Student: I have an acylphosphatase from the bacterium Anaerostipes, possibly just one domain of it, and a 92-residue minibinder as the starting point.
Target sequence: MKKKRVECHYYGRVQGVGFRYWAQMQGSKFKLTGWVRNEYDGSVTVQVQGTEEQIENFLYGMEHGHRFIRIDELKVSAIPIKEGESDFRVTY
Starting binder sequence: EPPDEVVFAFEFEDGIEVLILREQLGDGSITYVALALEETEEGPELLPSLILTEEEAKRVAASFEKNGKRLAEELKKASPEEAQALIESAAQ

Structure prediction before any mutation:
């Protein structure tokens, strides 16, 4: 199955609530590679790479299974594949 | 030194894990977040998080090291609001 990569911009109550930790758990659970980063404006950016199904599972998991993370807006765009990426990490 | 890290983890035999994270927000400020995770049939579930001072985080860690089995049993029964109150009490 073809790999895809997306960049996700999350707005809402998404910093200081364990969002990045939850993203790492979801990325690992669905065997995605990529990263998650807090932005200065209070938003969170995620890049995830994997099959379409793996990415859909990640997006679903980020919208469910948590109670203090409130996502008010999500913007997703396709971006180029990053070759040789083997992990999902928090970046800064 | 990485801005984000797990500074305390206590795993109970019954599948509950309490973590304290040191998180750097997008604006550069540092906060501590207590998380509780419960393994369910559908995978791990994130219980309510609580923002702590560094001193409160130390007290929560010490309380869970001392009283972990009792606190884990209470966390299993707790509503989200009750779980947060339990961690707050441990922070005193």
């Amino acid at each position: 199955m073809k790999k895809k990569r997306v960049e996700c911009h999350y707005y809402g109550r998404v910093q200081g609530v364990g969002f990045r930790y939850w993203a790492q758990m979801q990325g690992s659970k669905f065997k995605l590679t990529g990263w998650v980063r807090n932005e200065y404006d209070g938003s969170v950016t995620v890049q995830v790479q994997g099959t379409e199904e793996q990415i859909e599972n990640f997006l679903y998991g980020m919208e469910h299974g948590h109670r203090f993370i409130r996502i008010d807006e999500l913007k997703v765009s396709a971006i180029p594949i990053k070759e040789g990426e083997s992990d999902f990490r928090v970046t800064y | 030194e990485p801005p984000d890290e797990v500074v305390f983890a206590f795993e109970f035999e019954d599948g509950i894990e309490v973590l304290i994270l040191r998180e750097q927000l997008g604006d550069g400020s540092i906060t501590y977040v207590a998380l509780a995770l419960e393994e369910t049939e559908e995978g791990p579930e994130l219980l309510p998080s609580l923002i702590l001072t560094e001193e409160e985080a130390k007290r929560v860690a010490a309380s869970f090291e001392k009283n972990g089995k009792r606190l884990a049993e209470e966390l299993k029964k707790a509503s989200p609001e009750e779980a947060q109150a339990l961690i707050e009490s441990a922070a005193q």
What is this target, and where does the binder sit on it?

Tutor: Acylphosphatases are small enzymes that split acyl phosphates. The site combines a glycine-rich loop (Gln15 to Gly18), a helix carrying Arg20, Tyr21, Trp22, Met25 and Lys29, an edge at Asn38 to Tyr40, a loop from Gly65 to Ile69, and the chain's end at Val90 to Tyr92. The binder lays its strands and a helix across these. Everything here, structures and effects alike, is a structure prediction model's output; nobody has measured binding.

Student: The first change is on the binder's fourth strand, where Ile51 only grazes the target's Gly16. After I51Q, is the binder predicted to bind the target more or less avidly?

Tutor: More avidly, it seems, so I51Q becomes the running best. Gln51 now rests against Gly16, and the binder's Asp4 gains a hydrogen bond to Tyr92, though Leu37 loses its contact with Tyr21. A likely reason is that a polar side chain suits the exposed backbone of a glycine loop better than a greasy one.

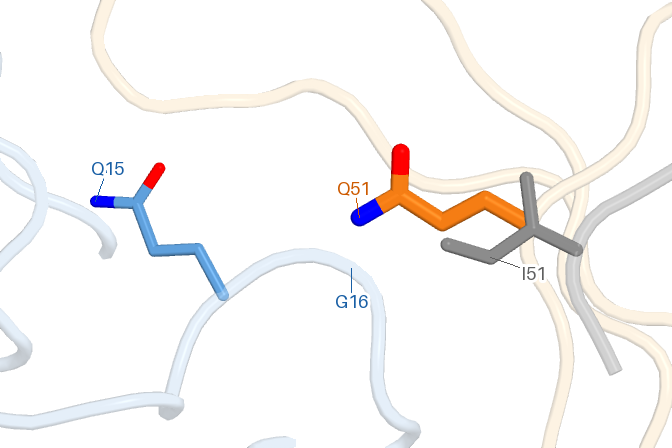
Close-up of I51Q, with the old side chain gray, the new one orange and the target's Gln15 and Gly16 blue. Throughout, dashed lines are the polar contacts of just the one model drawn; a bond that most other predictions lack is treated as absent in the text.

Student: Next is E23R/L25A/E45H/L46I. In the running best, Glu23's side chain hydrogen-bonds to the backbone of Gly16 and Gly18, Leu25 covers Gln15, Glu45 grazes Gly65 and Arg67, and Leu46 sits on Trp22, His66 and Ile69 while its backbone pairs with Gly65. Had the designers chosen this set, would the binder be expected to hold the target more firmly?

Tutor: No, far less firmly, so the running best stays. The model can't settle on a binding arrangement, which leaves no new contacts to read. Reversing the charge at position 23 may well hurt, but four changes arrive together and none can be singled out.

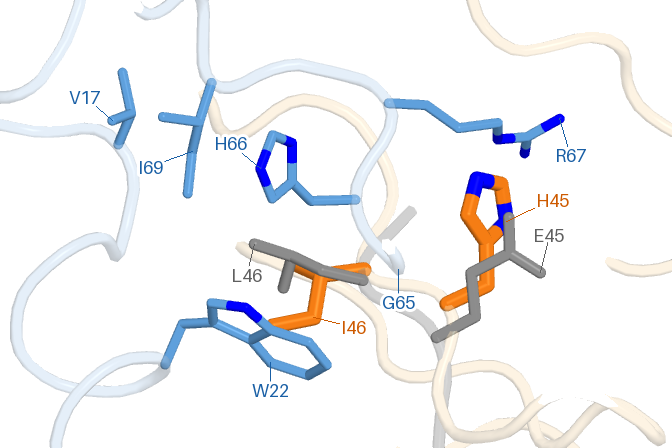
Close-up of L46I and E45H, laid onto the earlier design's pose, near the target's Trp22, Gly65, His66 and Arg67.

Student: Now P3R/L25Y/L37Q/L47F. Pro3 grazes Tyr92, Leu25 covers Gln15, Leu37 sits on Met25, and Leu47 lightly touches Arg67 and Phe68. Which better describes this variant in the predictions: a stronger binder than the running best, or a weaker one?

Tutor: A much weaker one, and it is dropped. Again the predicted placement is too uncertain to give contacts. Glutamine at 37 would put a polar group against the nonpolar Met25, which is one plausible problem, but the round doesn't separate it from the other three.

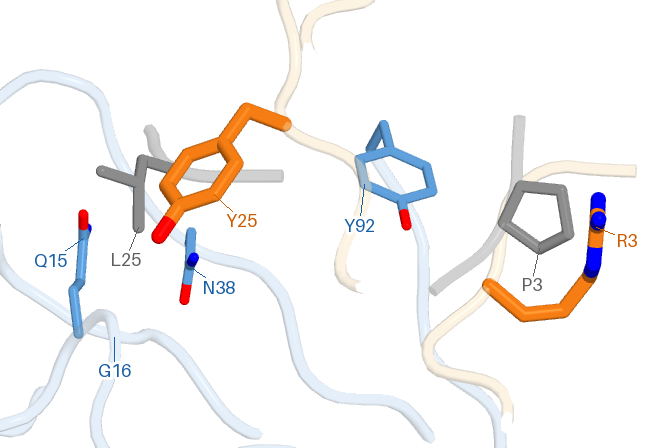
Close-up of L25Y and P3R, with the target's Gln15, Gly16, Asn38 and Tyr92.

Student: S79T is a single change in the loop before the binder's second helix. Ser79 has no lasting contact with the target. Is S79T predicted to be harmful or helpful?

Tutor: Neither, apparently, and the running best is kept. Thr79 doesn't reach the target either. Serine and threonine are close in size and polarity, so little change is unsurprising.

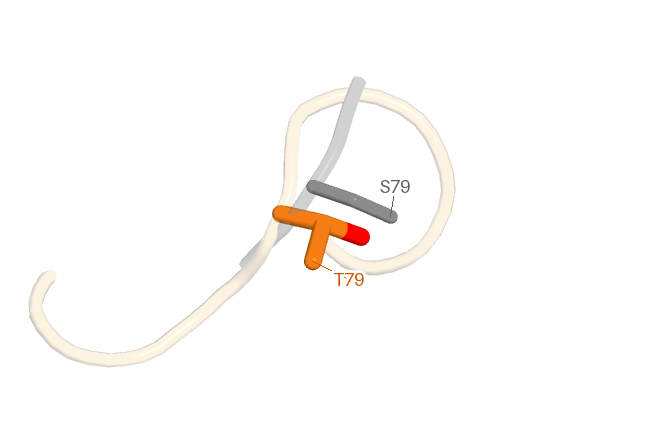
Close-up of S79T, where no target residue is near enough to be drawn.

Student: My supervisor asked me to check E1G/Q24T/E45T/P48A. Glu1 grazes Tyr92; Gln24 hydrogen-bonds through its backbone to Arg20 and Asn38 and lies against Tyr92; Glu45 brushes Gly65 and Arg67; Pro48 brushes Phe68. Is this version predicted to be a better binder than the running best?

Tutor: Yes, it's the better binder, and all four changes carry forward. Thr24 keeps both backbone hydrogen bonds but gives up Tyr92, Gly1 and Thr45 have no steady contact, and Ala48 only skims Arg67 and Phe68. Elsewhere, Leu35 reaches Tyr21, and the backbones of Leu46 and Leu47 bond to Arg67. Against that, Asp4 loses its hydrogen bonds to Tyr92 and Leu46 its pairing with Gly65. These mixed contacts don't explain the gain, nor say which change earns it.

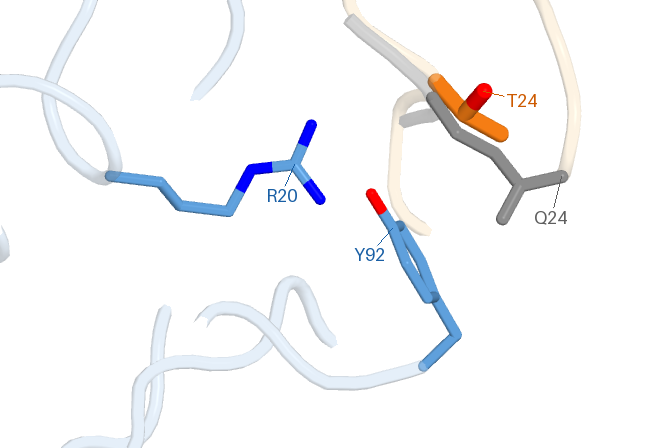
Close-up of Q24T beside the target's Arg20 and Tyr92.

Student: On the first strand, Glu5 forms a salt bridge with the target's Arg20. Could you say whether E5F is predicted to be a favourable change for binding the target?

Tutor: Neutral, neither favourable nor harmful, so Glu5 stays. Phe5 lies against Arg20, Tyr21 and Val90 instead. Perhaps the new aromatic contact roughly pays for the lost charge pairing. Two backbone hydrogen bonds also go, from Thr24 to Arg20 and from Leu46 to Arg67.

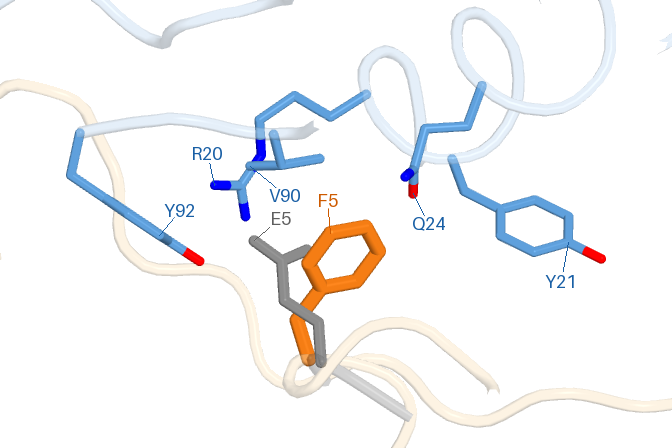
Close-up of E5F, with the target's Arg20, Tyr21 and Val90 among the residues drawn.

Student: The same position returns in E5K/S49M. Glu5 still pairs with Arg20, while Ser49's side chain hydrogen-bonds to the backbone of Val17 and touches Phe68. After E5K/S49M, is the binder predicted to bind more or less avidly?

Tutor: Apparently neither; predicted binding looks unchanged, and the running best stands. Lys5 has no steady partner, as expected when it shares Arg20's positive charge. Met49 covers Val17 and Phe68 without the hydrogen bond. Some contacts to Met25 and Arg67 vanish while others to Tyr92 appear, so any cost of one change could be hidden by the other.

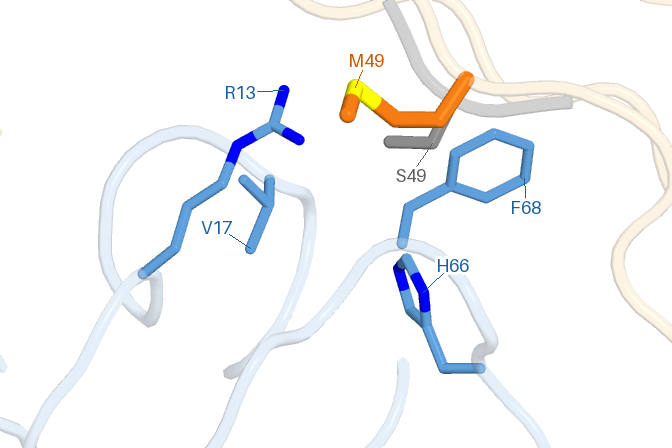
Close-up of S49M, with the target's Val17, His66 and Phe68 among the residues drawn.

Student: L21V trims a side chain on the second strand, where Leu21 lies against the target's Tyr21. Had the designers chosen L21V, would the binder be expected to hold on more firmly?

Tutor: No, less firmly, so Leu21 stays. Val21 still meets Tyr21, and the binder's Pro3 and Asp4 even pick up contacts with Tyr92. The likely reason is size: valine is smaller and offers the aromatic ring less nonpolar surface.

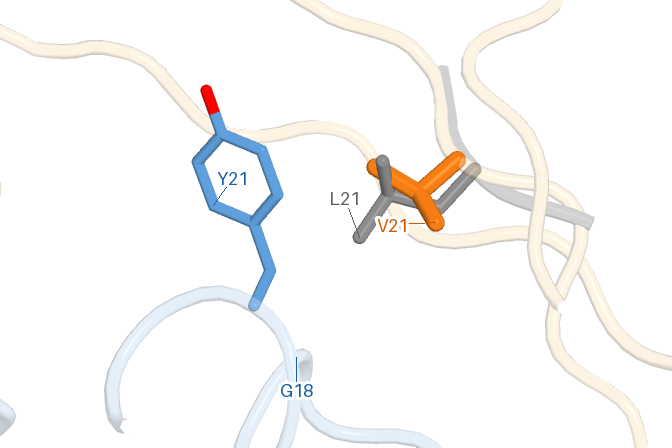
Close-up of L21V against the target's Gly18 and Tyr21.

Student: Gly26 sits in the turn after that strand, and its backbone hydrogen-bonds to the target's Gln15. Which better describes the G26E variant in the predictions: a stronger binder than the running best, or a weaker one?

Tutor: A far weaker one, and it isn't adopted. The model no longer places the binder with any certainty. Since this is a single change, position 26 is responsible. Glycine has no side chain, so a long, charged one probably doesn't fit so close to the target.

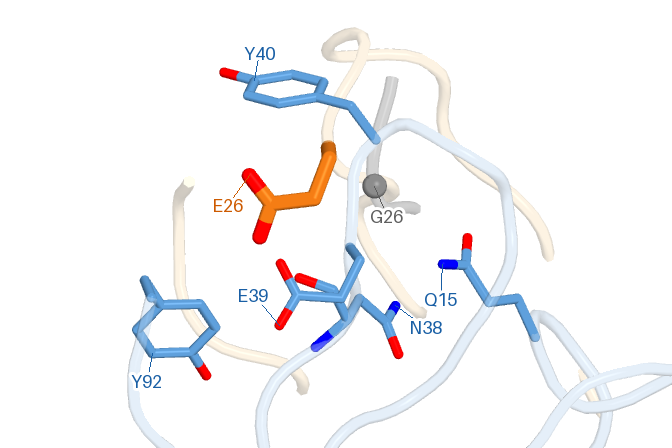
Close-up of G26E, with the target's Gln15, Asn38, Glu39 and Tyr40 among the residues drawn.

Student: E23I/L47V touches two strands. Glu23's side chain holds the backbone of Gly16 and Gly18, and Leu47's backbone bonds to Arg67. Is the pair predicted to be harmful or helpful?

Tutor: Harmful, apparently, and severely so; the running best is unchanged. No dependable arrangement emerges. Isoleucine can't make Glu23's side-chain hydrogen bonds, which is a reasonable suspicion, but L47V came along and may share the blame.

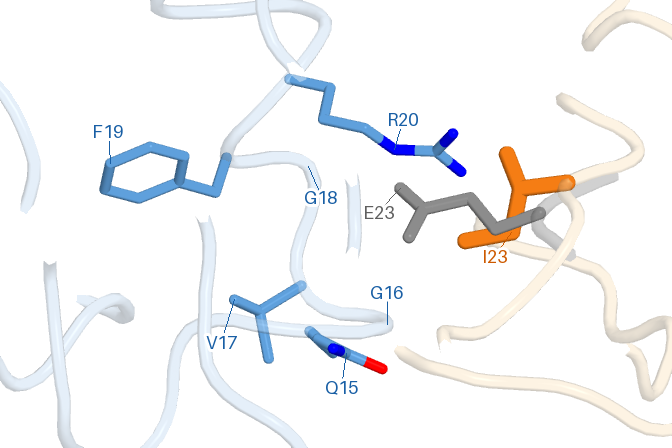
Close-up of E23I near the target's glycine loop, including Gly16, Val17 and Gly18.

Student: Another one for my supervisor: T31Y, on the third strand, where Thr31 just grazes Gly16. Is the T31Y version predicted to be a better binder than the running best?

Tutor: No, it's a poorer binder, so Thr31 remains. Tyr31 finds no steady place on the target. The backbone hydrogen bonds from Leu46 and Leu47 to Arg67 disappear, although the binder's Glu81 gains a salt bridge with that arginine. Tyrosine's bulk may simply be hard to accommodate here.

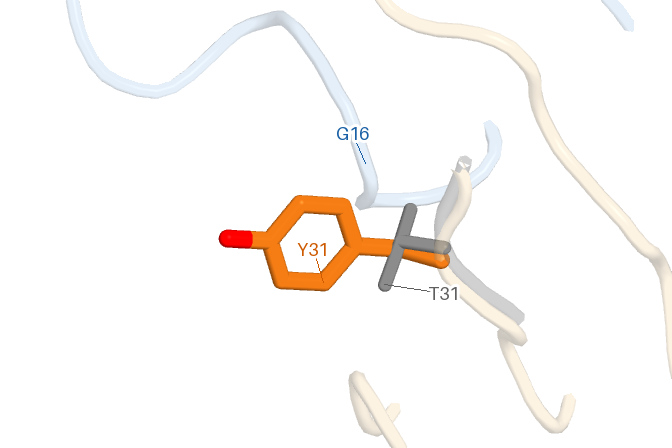
Close-up of T31Y beside the target's Gly16.

Student: L25M/L46M/S49A/Q51G changes four contact positions. Leu25 covers Gln15; Leu46 sits on His66 and Phe68 and bonds through its backbone to Arg67; Ser49 bonds to Val17's backbone and touches Phe68; Gln51 grazes Gly16. Could you say whether this set is predicted to be favourable for binding?

Tutor: Neutral, neither favourable nor harmful, so it isn't carried forward. Met25 covers Gln15 and Gly16, Met46 covers Trp22, His66 and Phe68, Ala49 keeps only Phe68, and Gly51 still skims Gly16. Methionine is flexible and nonpolar like leucine, which may be why those contacts survive. Gains and losses within the set could still be cancelling.

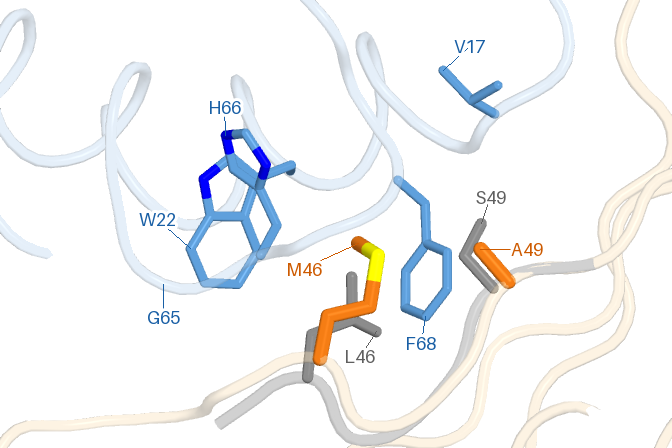
Close-up of L46M and S49A, with the target's Val17, Trp22, His66 and Phe68 among the residues drawn.

Student: Pro80, at the second helix, rests on the target's Arg67. After P80I, is the binder predicted to bind more or less avidly?

Tutor: Apparently neither; predicted binding looks unchanged, and proline is kept. Ile80 touches both Arg67 and Phe68. One nonpolar side chain replaces another, and the extra contact brings no visible benefit.

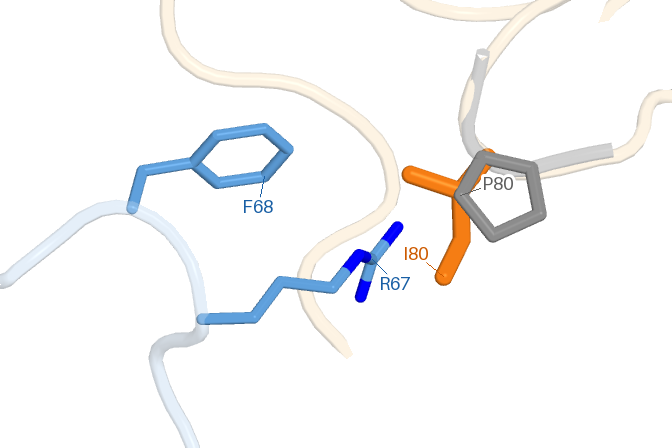
Close-up of P80I beside the target's Arg67 and Phe68.

Student: L47T revisits the fourth strand, where Leu47's backbone hydrogen-bonds to Arg67. Had the designers chosen L47T, would the binder be expected to hold the target more firmly?

Tutor: Yes, more firmly, and Thr47 joins the running best. Thr47 itself has no steady contact. Around it, Leu46's backbone pairs with Gly65 again instead of bonding to Arg67, Leu35 meets Gly18, and Gln51 settles on Gly16. The benefit seems to come from these neighbours, though the contacts don't show why threonine brings it about.

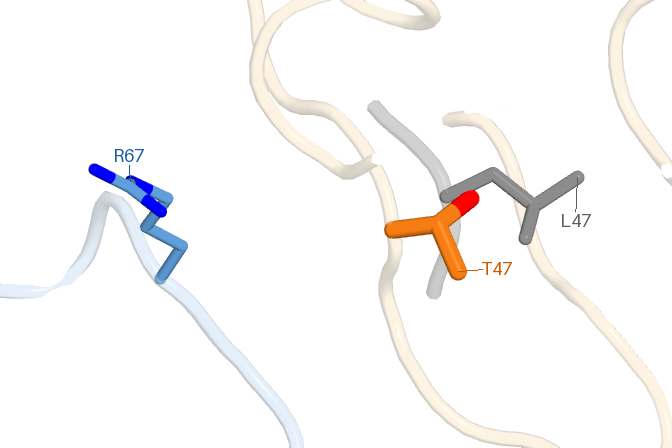
Close-up of L47T near the target's Arg67.

Student: E17M/L21V brings back the valine. Glu17 grazes Tyr21, and Leu21 lies against it. Is this variant predicted to be a stronger binder than the running best, or a weaker one?

Tutor: A weaker one, so both old residues stay. Neither Met17 nor Val21 keeps a steady hold on Tyr21. Pro3 also loses Val90, and Gln51 loses Gly16. The result agrees with L21V alone, where the smaller side chain also cost predicted strength; the part played by E17M is unclear.

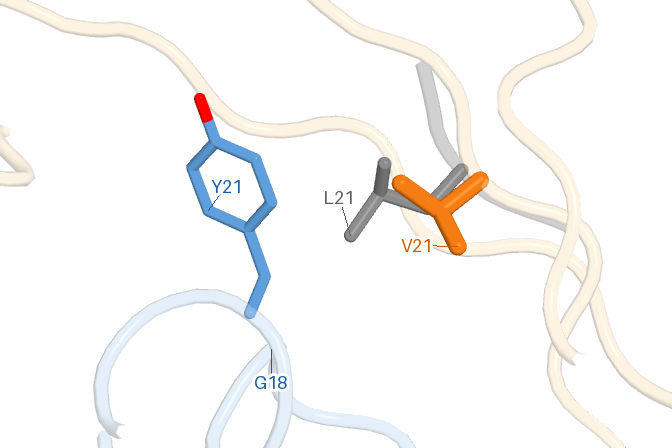
Close-up of L21V against the target's Gly18 and Tyr21, from the E17M/L21V variant.

Student: In L25W/L35E/P44F/E81D, Leu25 starts on Gln15, Leu35 on Gly18 and Tyr21, Pro44 on Met25, and Glu81 in a salt bridge with Arg67. Is the set predicted to be harmful or helpful?

Tutor: Harmful, apparently, by a wide margin, and the running best holds. The predicted position is too unsure to interpret. Glutamate at 35 would set a charge against Tyr21's ring, a likely liability, yet the other three changes can't be cleared.

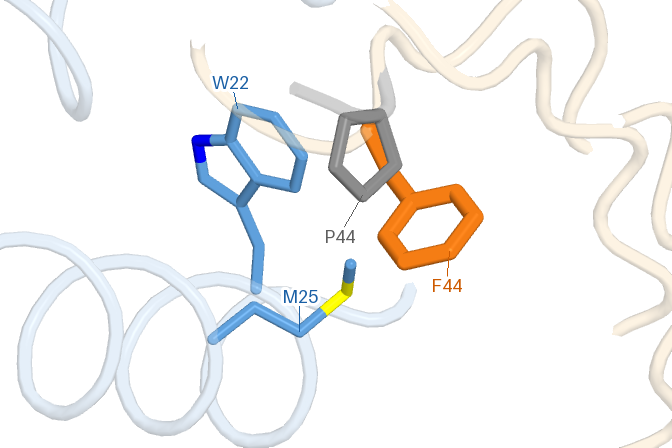
Close-up of P44F, laid onto the earlier design's pose, with the target's Trp22 and Met25.

Student: My supervisor also asks about G1E/V33A/Q51P/E65K. Gly1 lightly touches Arg20, Asn38 and the Val90 to Tyr92 end; Val33 sits on Val17; Gln51's side chain bonds to Gly16's backbone; Glu65 touches nothing steadily. Is this predicted to be the better binder?

Tutor: No, it's a poorer binder, and nothing is carried forward. Glu1 grazes only Tyr92, Ala33 still meets Val17, Pro51 skims Gly16 and Val17, and Lys65 stays clear of the target. Proline's side chain can't hydrogen-bond as glutamine's does, which may contribute, but the four aren't separated.

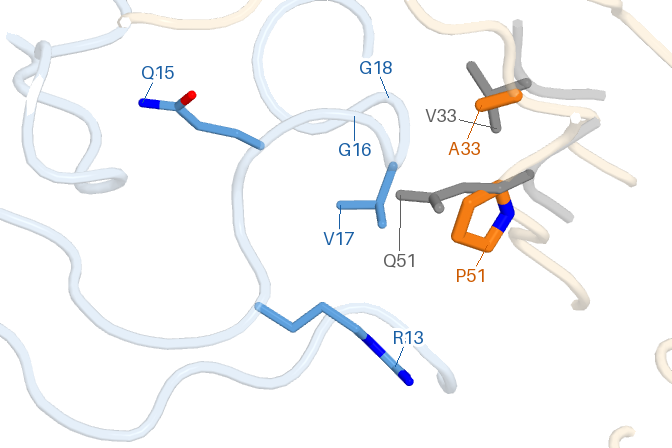
Close-up of V33A and Q51P, with the target's Gln15, Gly16, Val17 and Gly18 among the residues drawn.

Student: L25I swaps Leu25, which covers Gln15, for a residue of the same size. Could you say whether it is predicted to be favourable?

Tutor: No, unfavourable, and strongly so; Leu25 stays. Ile25 still covers Gln15, Asp4 gains contacts with Tyr92, and Pro3 and Asp27 lose Val90 and Tyr40. Those shifts hardly account for so large a drop. Shape is a possible cause, since isoleucine branches closer to the backbone than leucine.

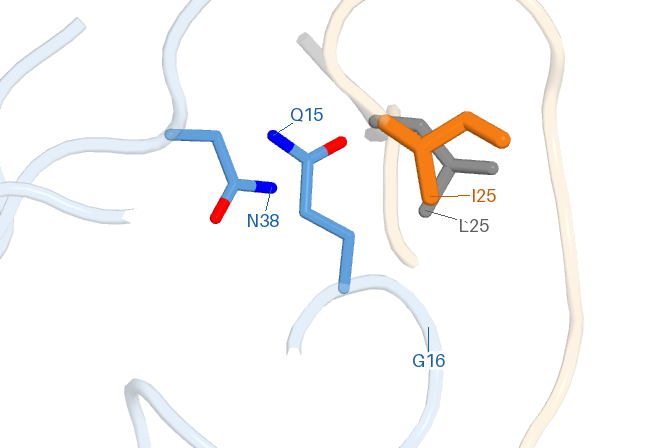
Close-up of L25I beside the target's Gln15, Gly16 and Asn38.

Student: D4V/A9R alters the first strand. Asp4 forms a salt bridge with Arg20, and Ala9 has no steady contact. After D4V/A9R, is the binder predicted to bind more or less avidly?

Tutor: More avidly, it seems, so both changes are adopted. Val4 lies against Arg20 and Val90, and Arg9 just brushes Tyr21. Nonpolar contact with Val90 may more than repay the lost salt bridge, but A9R could also contribute.

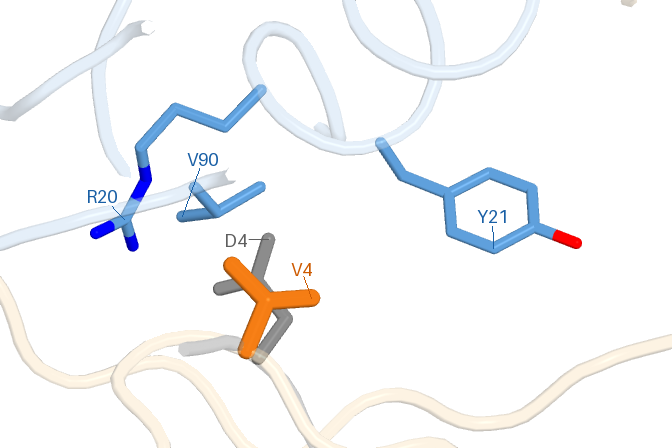
Close-up of D4V, with the target's Arg20, Tyr21 and Val90.

Student: So which design is the overall best?

Tutor: This last one. It carries I51Q, E1G/Q24T/E45T/P48A, L47T and D4V/A9R, and is predicted to bind far more strongly than the start.
Final binder sequence: GPPVEVVFRFEFEDGIEVLILRETLGDGSITYVALALEETEEGPTLTASLQLTEEEAKRVAASFEKNGKRLAEELKKASPEEAQALIESAAQ

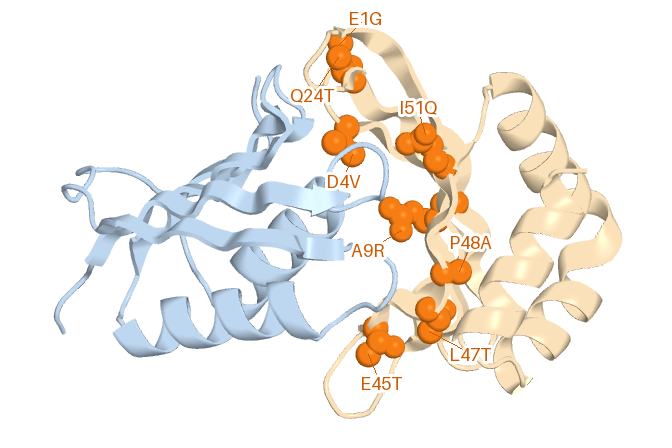
The whole final complex, target pale blue and binder pale orange, with the side chains that differ from the start as orange spheres.

Student: What does this target want from a binder, then?

Tutor: The predictions favor a nonpolar core with a few well-placed polar groups. Leu21 should stay leucine against Tyr21, as valine weakens binding alone and in company. Leu25, over Gln15, is the most exacting: isoleucine alone is very costly, alanine, tyrosine and tryptophan appear only in failed sets, and methionine is tolerated within a neutral one. Leu35, Leu37, Pro44 and Leu46 cover Tyr21, Met25, Trp22 and His66, so nonpolar side chains look sensible there, though no change at these positions was tried alone.

Near the glycine loop, keep Gly26 bare and avoid tyrosine at 31. Glu23 is worth keeping for its hydrogen bonds to the loop's backbone, with some doubt, since its replacements always came with other changes. At 51, glutamine beats isoleucine. At 47, threonine beats leucine, while phenylalanine and valine appear only in failed sets. Beside Arg20 and Val90, valine at 4 looks good, with arginine at 9 sharing any credit.

Positions 5, 79 and 80 look forgiving, and 49 probably is too, so they offer room for other needs. The broader lesson is that adding a contact doesn't guarantee a gain: E5F and P80I both add some, and neither is predicted to help.